The binder covered a patch of 7,8-dihydroneopterin aldolase from Chromatiales made up of one face of a helix, the loop after it and the extended C-terminal tail. Nothing was tested at the bench: all structures and binding outcomes here were computed.

Target sequence: MTDADQPLAPPLPTTLPTDRILVQGLEFETIIGILPAERETPQPLRVDLVLEVESFRRAVISEHIDQTVDYAAVSRRVMEIAREGRFQLVETLAERCCQALLAEFPVRRVTMRALKPHALAEAAGVGVEITREVATGEGA

Starting minibinder: GEIEYRKGIVRIEREIRHGDDLYTVIMFYNKNTKYLRGMIEDEDGEVVPLAVAFRASSSDEKSIEKFLRYVLRALSQ

Structure prediction before any mutation:
Amino acid sequence: MTDADQPLAPPLPTTLPTDRILVQGLEFETIIGILPAERETPQPLRVDLVLEVESFRRAVISEHIDQTVDYAAVSRRVMEIAREGRFQLVETLAERCCQALLAEFPVRRVTMRALKPHALAEAAGVGVEITREVATGEGA
Amino acid sequence: GEIEYRKGIVRIEREIRHGDDLYTVIMFYNKNTKYLRGMIEDEDGEVVPLAVAFRASSSDEKSIEKFLRYVLRALSQ
Repeated sequence: MTDADQPLAPPLPTTLPTDRILVQGLEFETIIGILPAERETPQPLRVDLVLEVESFRRAVISEHIDQTVDYAAVSRRVMEIAREGRFQLVETLAERCCQALLAEFPVRRVTMRALKPHALAEAAGVGVEITREVATGEGA
Repeated sequence: GEIEYRKGIVRIEREIRHGDDLYTVIMFYNKNTKYLRGMIEDEDGEVVPLAVAFRASSSDEKSIEKFLRYVLRALSQ
């Protein structure tokens, strides 16, 4: 059997509503964890972000960075929050990052995966993945 | 107060009370998108898992008050 003989894959669901900006494999050292060694010695944290925006259309038409989300600025904010917070739980770090990104950037939804790649010798990484979105209010 | 946070973005901070609890609401108004966005911290500085976005023509006090009322209603949920 060859690829030429296979039926085409079904179309993606039409309900996927928005465009997404990706930050993949953002890695930096930070204090994170509850173990005594973790409280004293920075360790690598690997972060993946999916930032859901309404549409790239305005950015595409204008070719202005002001009309899209600056992924370098997003990445710097994540690293800053982690460095300042010196968090015990990865869950807490992830929650604070998501809330800050939703407040500071024009994104509707943030999925953040945060992994400690060296915390468990048997695993490529351990951590969390969370998704948070804005509650949109309508003015009266 | 109101502080320019980045080009075209104004940071606004207010305290609100919900029952016996005090919260700090940190808002960002983006002049380009016309959205007021906010995050909430409790008395201990911990973030409340509630993100709010609110379309507003400006960052005037009326818009901020509407935003804060929406936050208070959401906290009651």

At the outset, binder F28, M39 and V47 lay against the target helix, and binder E41 formed a salt bridge with target R96. Binder R37 hydrogen-bonded to the backbone at the helix's end, while binder A51 and A53 paired backbone to backbone with the tail.

## Mutant 1: R6L, E46H, A53L

With R6L, E46H and A53L, predicted binding weakened sharply, and the starting design remained the running best. On the binder's first strand, R6 had rested against target F105, whereas leucine found no lasting partner. Loop residue 46 stayed peripheral, and L53 kept its backbone pairing while adding contact with target T136. Losing the arginine's reach seems the likeliest cause, though it was not tested alone.

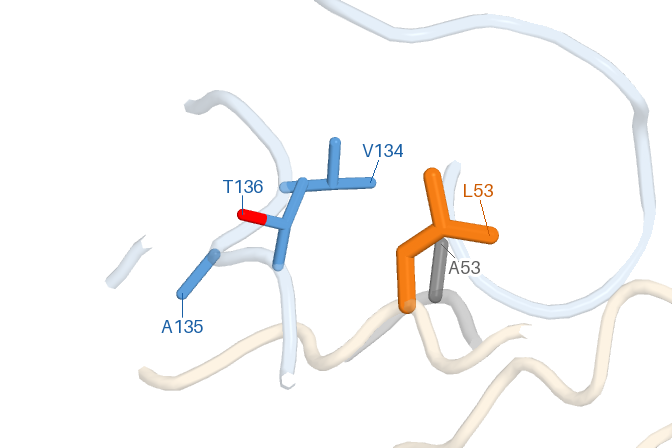
A53L beside target V134, A135 and T136, with the old side chain gray, the new one orange and target residues blue. In every panel, a dashed line is a polar contact in that particular model; the discussion ignores those that don't recur across predictions.

## Mutant 2: R37L, E41Q

The computed outcome for R37L and E41Q, compared with the running best, was a heavy loss. Both sat on the binder's fourth strand, where R37 had bonded to the backbone of target L102 and V107, and E41 had paired with target R96. A leucine side chain cannot donate hydrogen bonds and glutamine has no charge, so either could have hurt. The mutant could not be placed reliably on the target and was dropped.

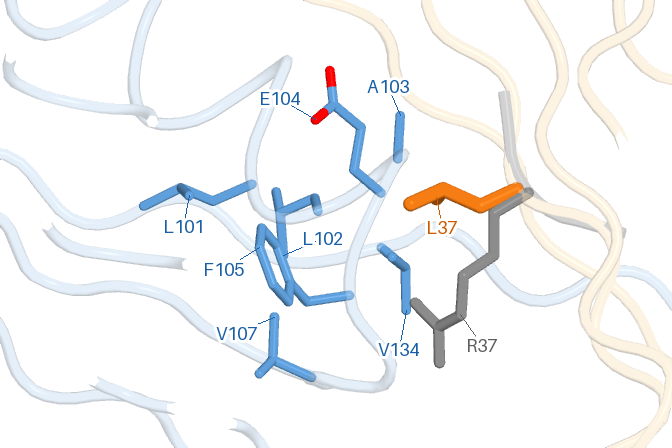
R37L laid onto the earlier design's pose, near target L102, A103, F105 and V107.

## Mutant 3: A53M, F54I

Put simply, A53M and F54I made the binder stick more tightly in the prediction, and both were carried forward. On the fifth strand, M53 kept alanine's backbone bonds to target A135 and G137 and reached T136 as well as V134. I54 still touched target G137 but gave up G139. Elsewhere, binder T33 met target P106, and binder A51 lost its bond to target Q99. Flexible methionine may suit the tail, but its effect cannot be separated from isoleucine's.

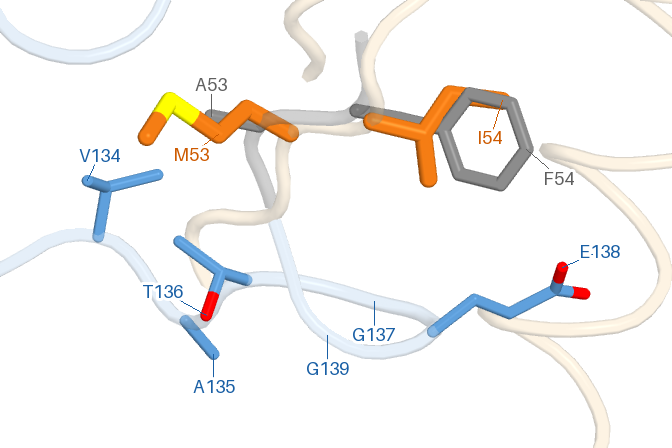
A53M and F54I along target residues V134 to G139.

## Mutant 4: G45P, V52M

If G45P and V52M went ahead, the running best was expected to be by far the better binder, so neither was kept. The loop backbone at binder G45 had hydrogen-bonded to target R96, while V52 on the fifth strand only grazed target V134 and A135. No trustworthy bound structure emerged. Proline restricts the backbone and lacks an amide hydrogen, so it may have distorted the loop, although methionine could share the blame.

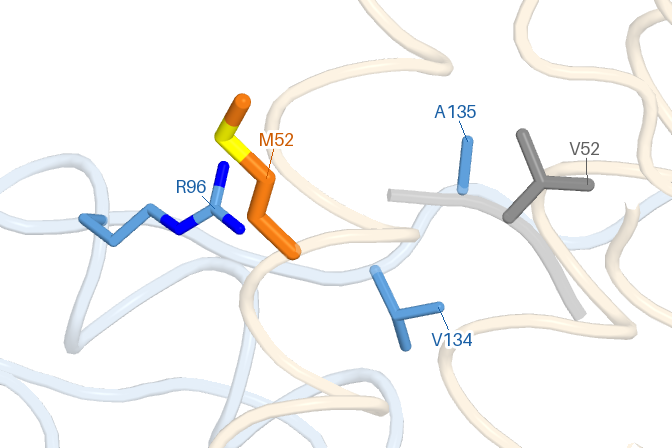
V52M overlaid on the earlier design's pose, with target R96, V134 and A135.

## Mutant 5: Y5V, K7P

Swapped into the running best, Y5V and K7P did not noticeably alter modelled binding and were left behind. Binder Y5, on the first strand, had hydrogen-bonded to target R77 and E104, and valine reached neither. Loop position 7 had no stable contact before or after. Perhaps water compensated for the tyrosine's bonds, as it often does around charged residues.

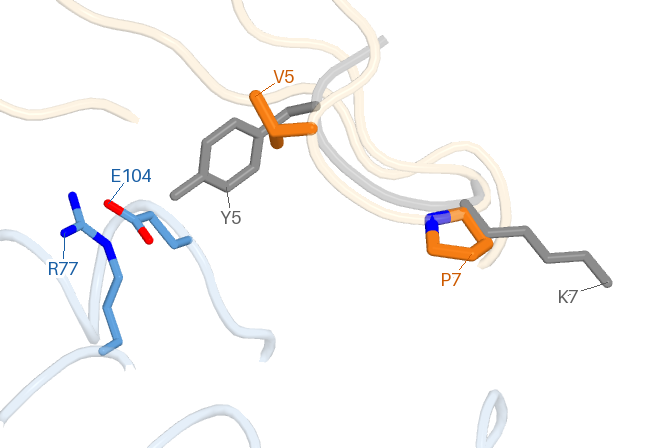
Y5V and K7P, shown with target R77 and E104.

## Mutant 6: T33F, Y35Q, F67L

The way I see it, T33F, Y35Q and F67L together were a predicted gain, and this mutant became the running best. In a binder loop, T33 had touched only target P106, while phenylalanine also lay against R58 and Q67. Q35 on the fourth strand just brushed target P106, and helix position 67 of the binder stayed off the interface.

Backbone hydrogen bonds also appeared from binder N32 to target R58 and from binder L50 and A51 to target Q99, although some packing was lost elsewhere. A ring spanning proline and the carbon stems of long polar side chains is an attractive explanation, but the gain belongs to the set.

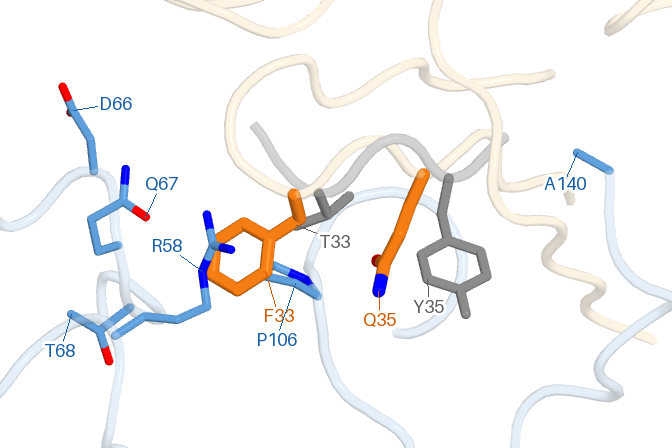
T33F and Y35Q with target residues including R58, Q67 and P106.

## Mutant 7: N32Q, E41Q, L50H

With N32Q, E41Q and L50H, computed binding weakened, and the running best stood. Loop residue Q32 kept the backbone bond to target R58 and added contacts with D66 and Q67. However, Q41 lost the salt bridge to target R96, and H50 lost the backbone bond to target Q99. Binder E46 paired with R96 instead, which apparently did not make up the difference.

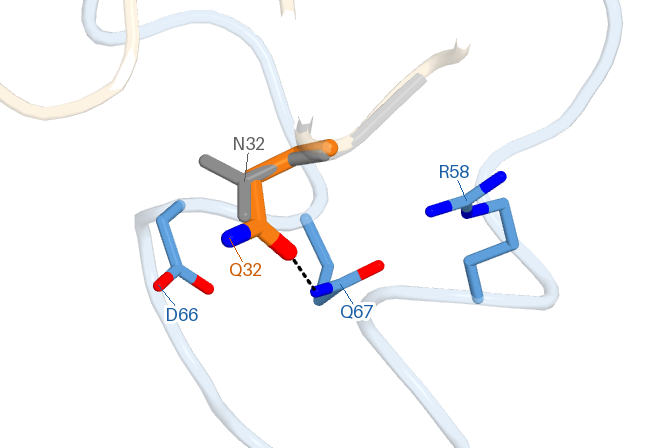
N32Q next to target R58, D66 and Q67.

## Mutant 8: F28M, E46W

Against the running best, the predicted result of F28M and E46W was a loss, so both were discarded. On the third strand, methionine touched target A103 and E104 as phenylalanine had. Loop residue 46 went from skimming target R96 to leaning on T92, and binder L50 lost its bond to target Q99. A rigid ring may cover A103 better, or the bulky tryptophan may have unsettled its loop.

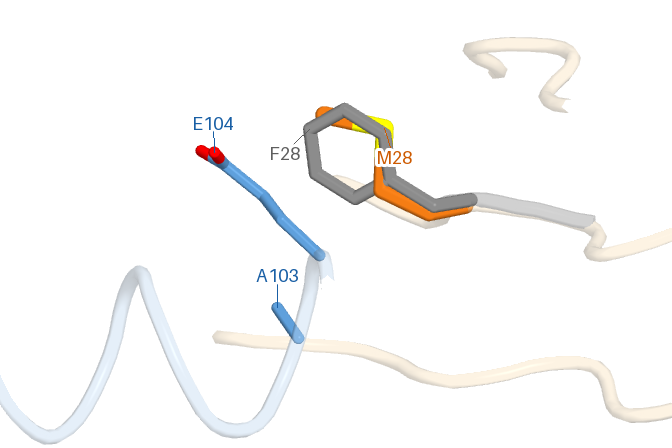
F28M facing target A103 and E104.

## Mutant 9: Y5V, E46D, L50I

In short, Y5V, E46D and L50I left the binder predicted to stick about as before, and none was retained. V5 again let go of target R77 and E104, the shorter D46 fell away from target R96, and binder residues 50 and 51 lost their backbone bonds to target Q99. New contacts, including a salt bridge from binder R55 to target E54, may have offset this.

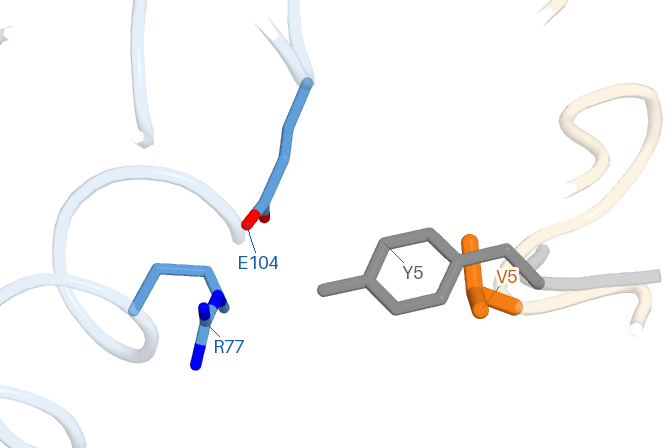
Y5V opposite target R77 and E104.

## Mutant 10: K7P, V10L, G38A

Had K7P, V10L and G38A been adopted, the running best would merely have been matched in modelled binding. Binder positions 7 and 10, in a loop and the second strand, stayed clear of the target. On the fourth strand, alanine only skimmed target A103, as glycine had, suggesting room for a methyl group but little use for it.

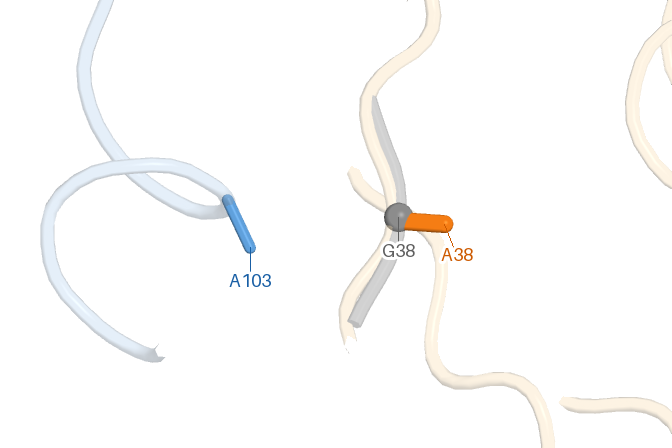
G38A near target A103.

## Mutant 11: F28Y, R73Y

Introduced into the running best, F28Y and R73Y made no real difference to predicted binding and were not kept. Y28 preserved the ring's contact with target A103 and E104 and added a hydrogen bond to E104. On the binder helix, Y73 lost arginine's faint contact with target E138. The new bond may only have repaid the cost of stripping water from its partners.

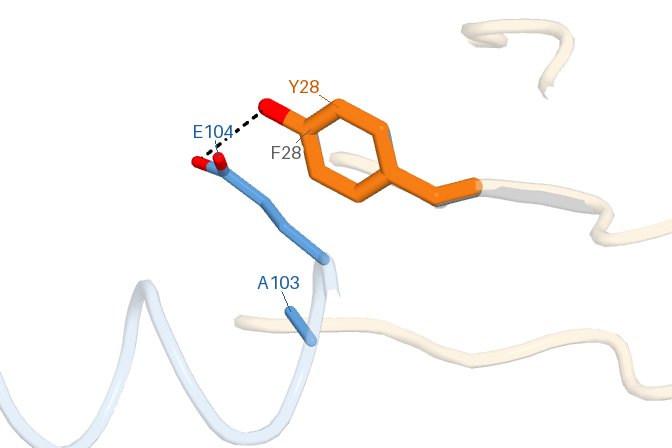
F28Y alongside target A103 and E104.

## Mutant 12: I3V, E65Q

As I read it, I3V and E65Q were a non-event for computed binding, leaving the running best unchanged. Neither position, on the binder's first strand and helix respectively, engaged the target before or after. The salt bridge between binder R55 and target E54 reappeared without evident benefit.

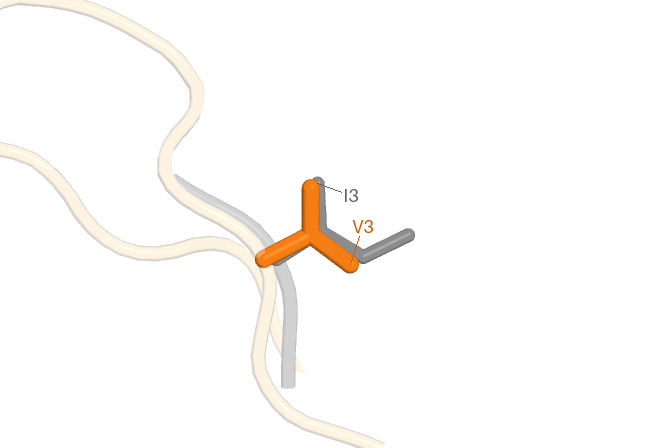
I3V, with no target residue close enough to be drawn.

## Mutant 13: F33T, V47P, M53A

With F33T, V47P and M53A, modelled binding fell steeply, and the mutant was rejected. T33 retained target P106 but lost R58 and Q67. Loop residue P47 shifted from target Q99 toward E95, and the nearby backbone bonds to Q99 vanished. A53 still touched target V134 but no longer paired with A135 and G137. Since alanine had managed that pairing in the starting design, I suspect proline displaced this stretch, adding to any cost of the reversions.

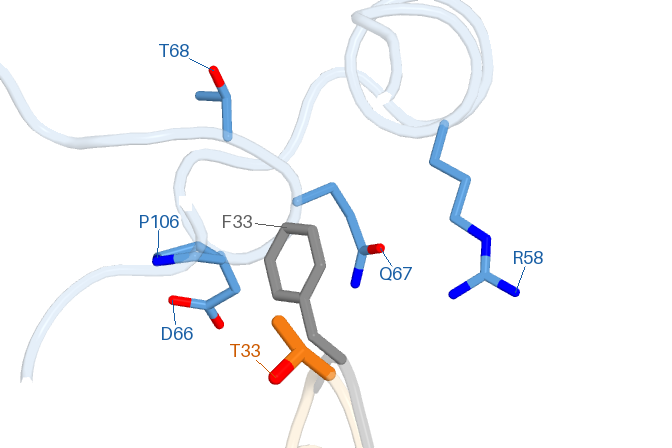
F33T with target R58, D66, Q67, T68 and P106.

## Mutant 14: Y5F, D44N, R73K

The predicted outcome for Y5F, D44N and R73K was a wash relative to the running best, which stayed in place. Lacking the hydroxyl, F5 rested against target R77 and E104 without hydrogen bonding. Loop residue 44 remained unengaged, while K73 turned a glancing contact with target E138 into a salt bridge. These effects may have cancelled, or each may have been small.

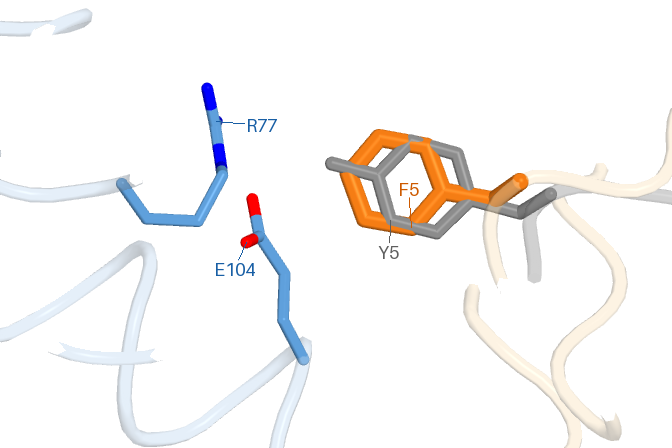
Y5F beside target R77 and E104.

## Mutant 15: E2I, G38A

Put simply, E2I and G38A left the expected grip much as it was, and neither was carried on. Position 2 on the binder's first strand had no lasting target contact either way, and A38 again sat at the fringe of target A103. Binder L50 lost its bond to target Q99 at no apparent net cost.

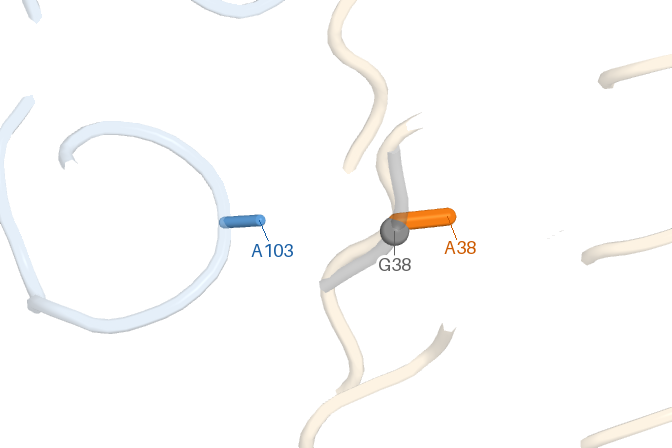
G38A shown with target A103.

## Mutant 16: G38Y, L50R

If G38Y and L50R went in, the running best was predicted to remain much the stronger binder, so they stayed out. Despite its size, Y38 made no more than glycine's marginal contact with target A103. Binder residues 50 and 51 lost their bonds to target Q99, and binder R37 and Y70 came away from target F105 and A135, respectively. Tyrosine may have crowded the neighboring R37, or R50 may have rearranged its loop, but the contacts do not settle which.

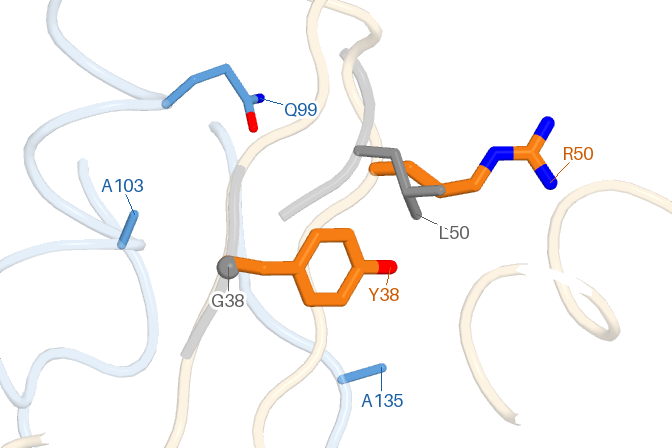
L50R and G38Y with target Q99, A103 and A135.

## What the predictions favored

The best design overall was mutant 6, which carried T33F, Y35Q, A53M, F54I and F67L. It was predicted to bind better than the start, with a confidently modelled interface.

Final sequence: GEIEYRKGIVRIEREIRHGDDLYTVIMFYNKNFKQLRGMIEDEDGEVVPLAVMIRASSSDEKSIEKLLRYVLRALSQ

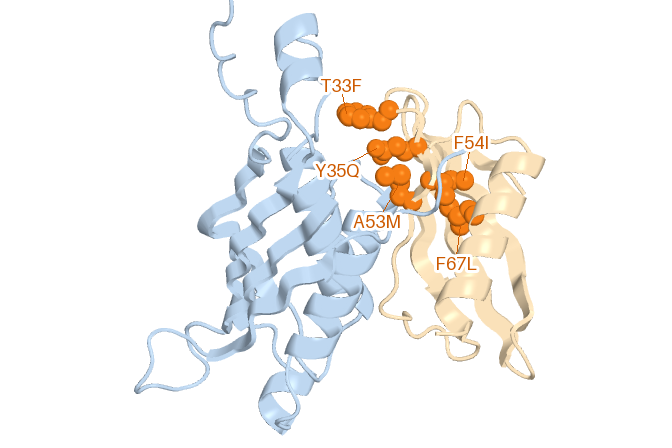
The whole final complex, with the target pale blue, the binder pale orange and side chains that differ from the start as orange spheres.

The predictions favored a binder with arginine at 37 to bond with the backbone at the end of the target helix, glutamate at 41 opposite target R96, and arginine at 6 against target F105. Along the helix they favored nonpolar cover: an aromatic ring at binder position 28, with M39 and V47. The improved designs brought in methionine at 53, where the binder backbone paired with the tail, and then phenylalanine at 33, against target R58, Q67 and P106. Because substitutions always came in groups, each of these assignments is an inference.

Binder positions 5 and 73 were forgiving, and extra polar contacts at the edges brought no clear reward. The changes to avoid, judging by the mutants with weaker predicted binding, were removing the charges at binder positions 6, 37 or 41, putting proline at 45 or 47, and replacing the ring at 28 with a flexible chain. The predictions also favored keeping position 38 small and position 50 aliphatic.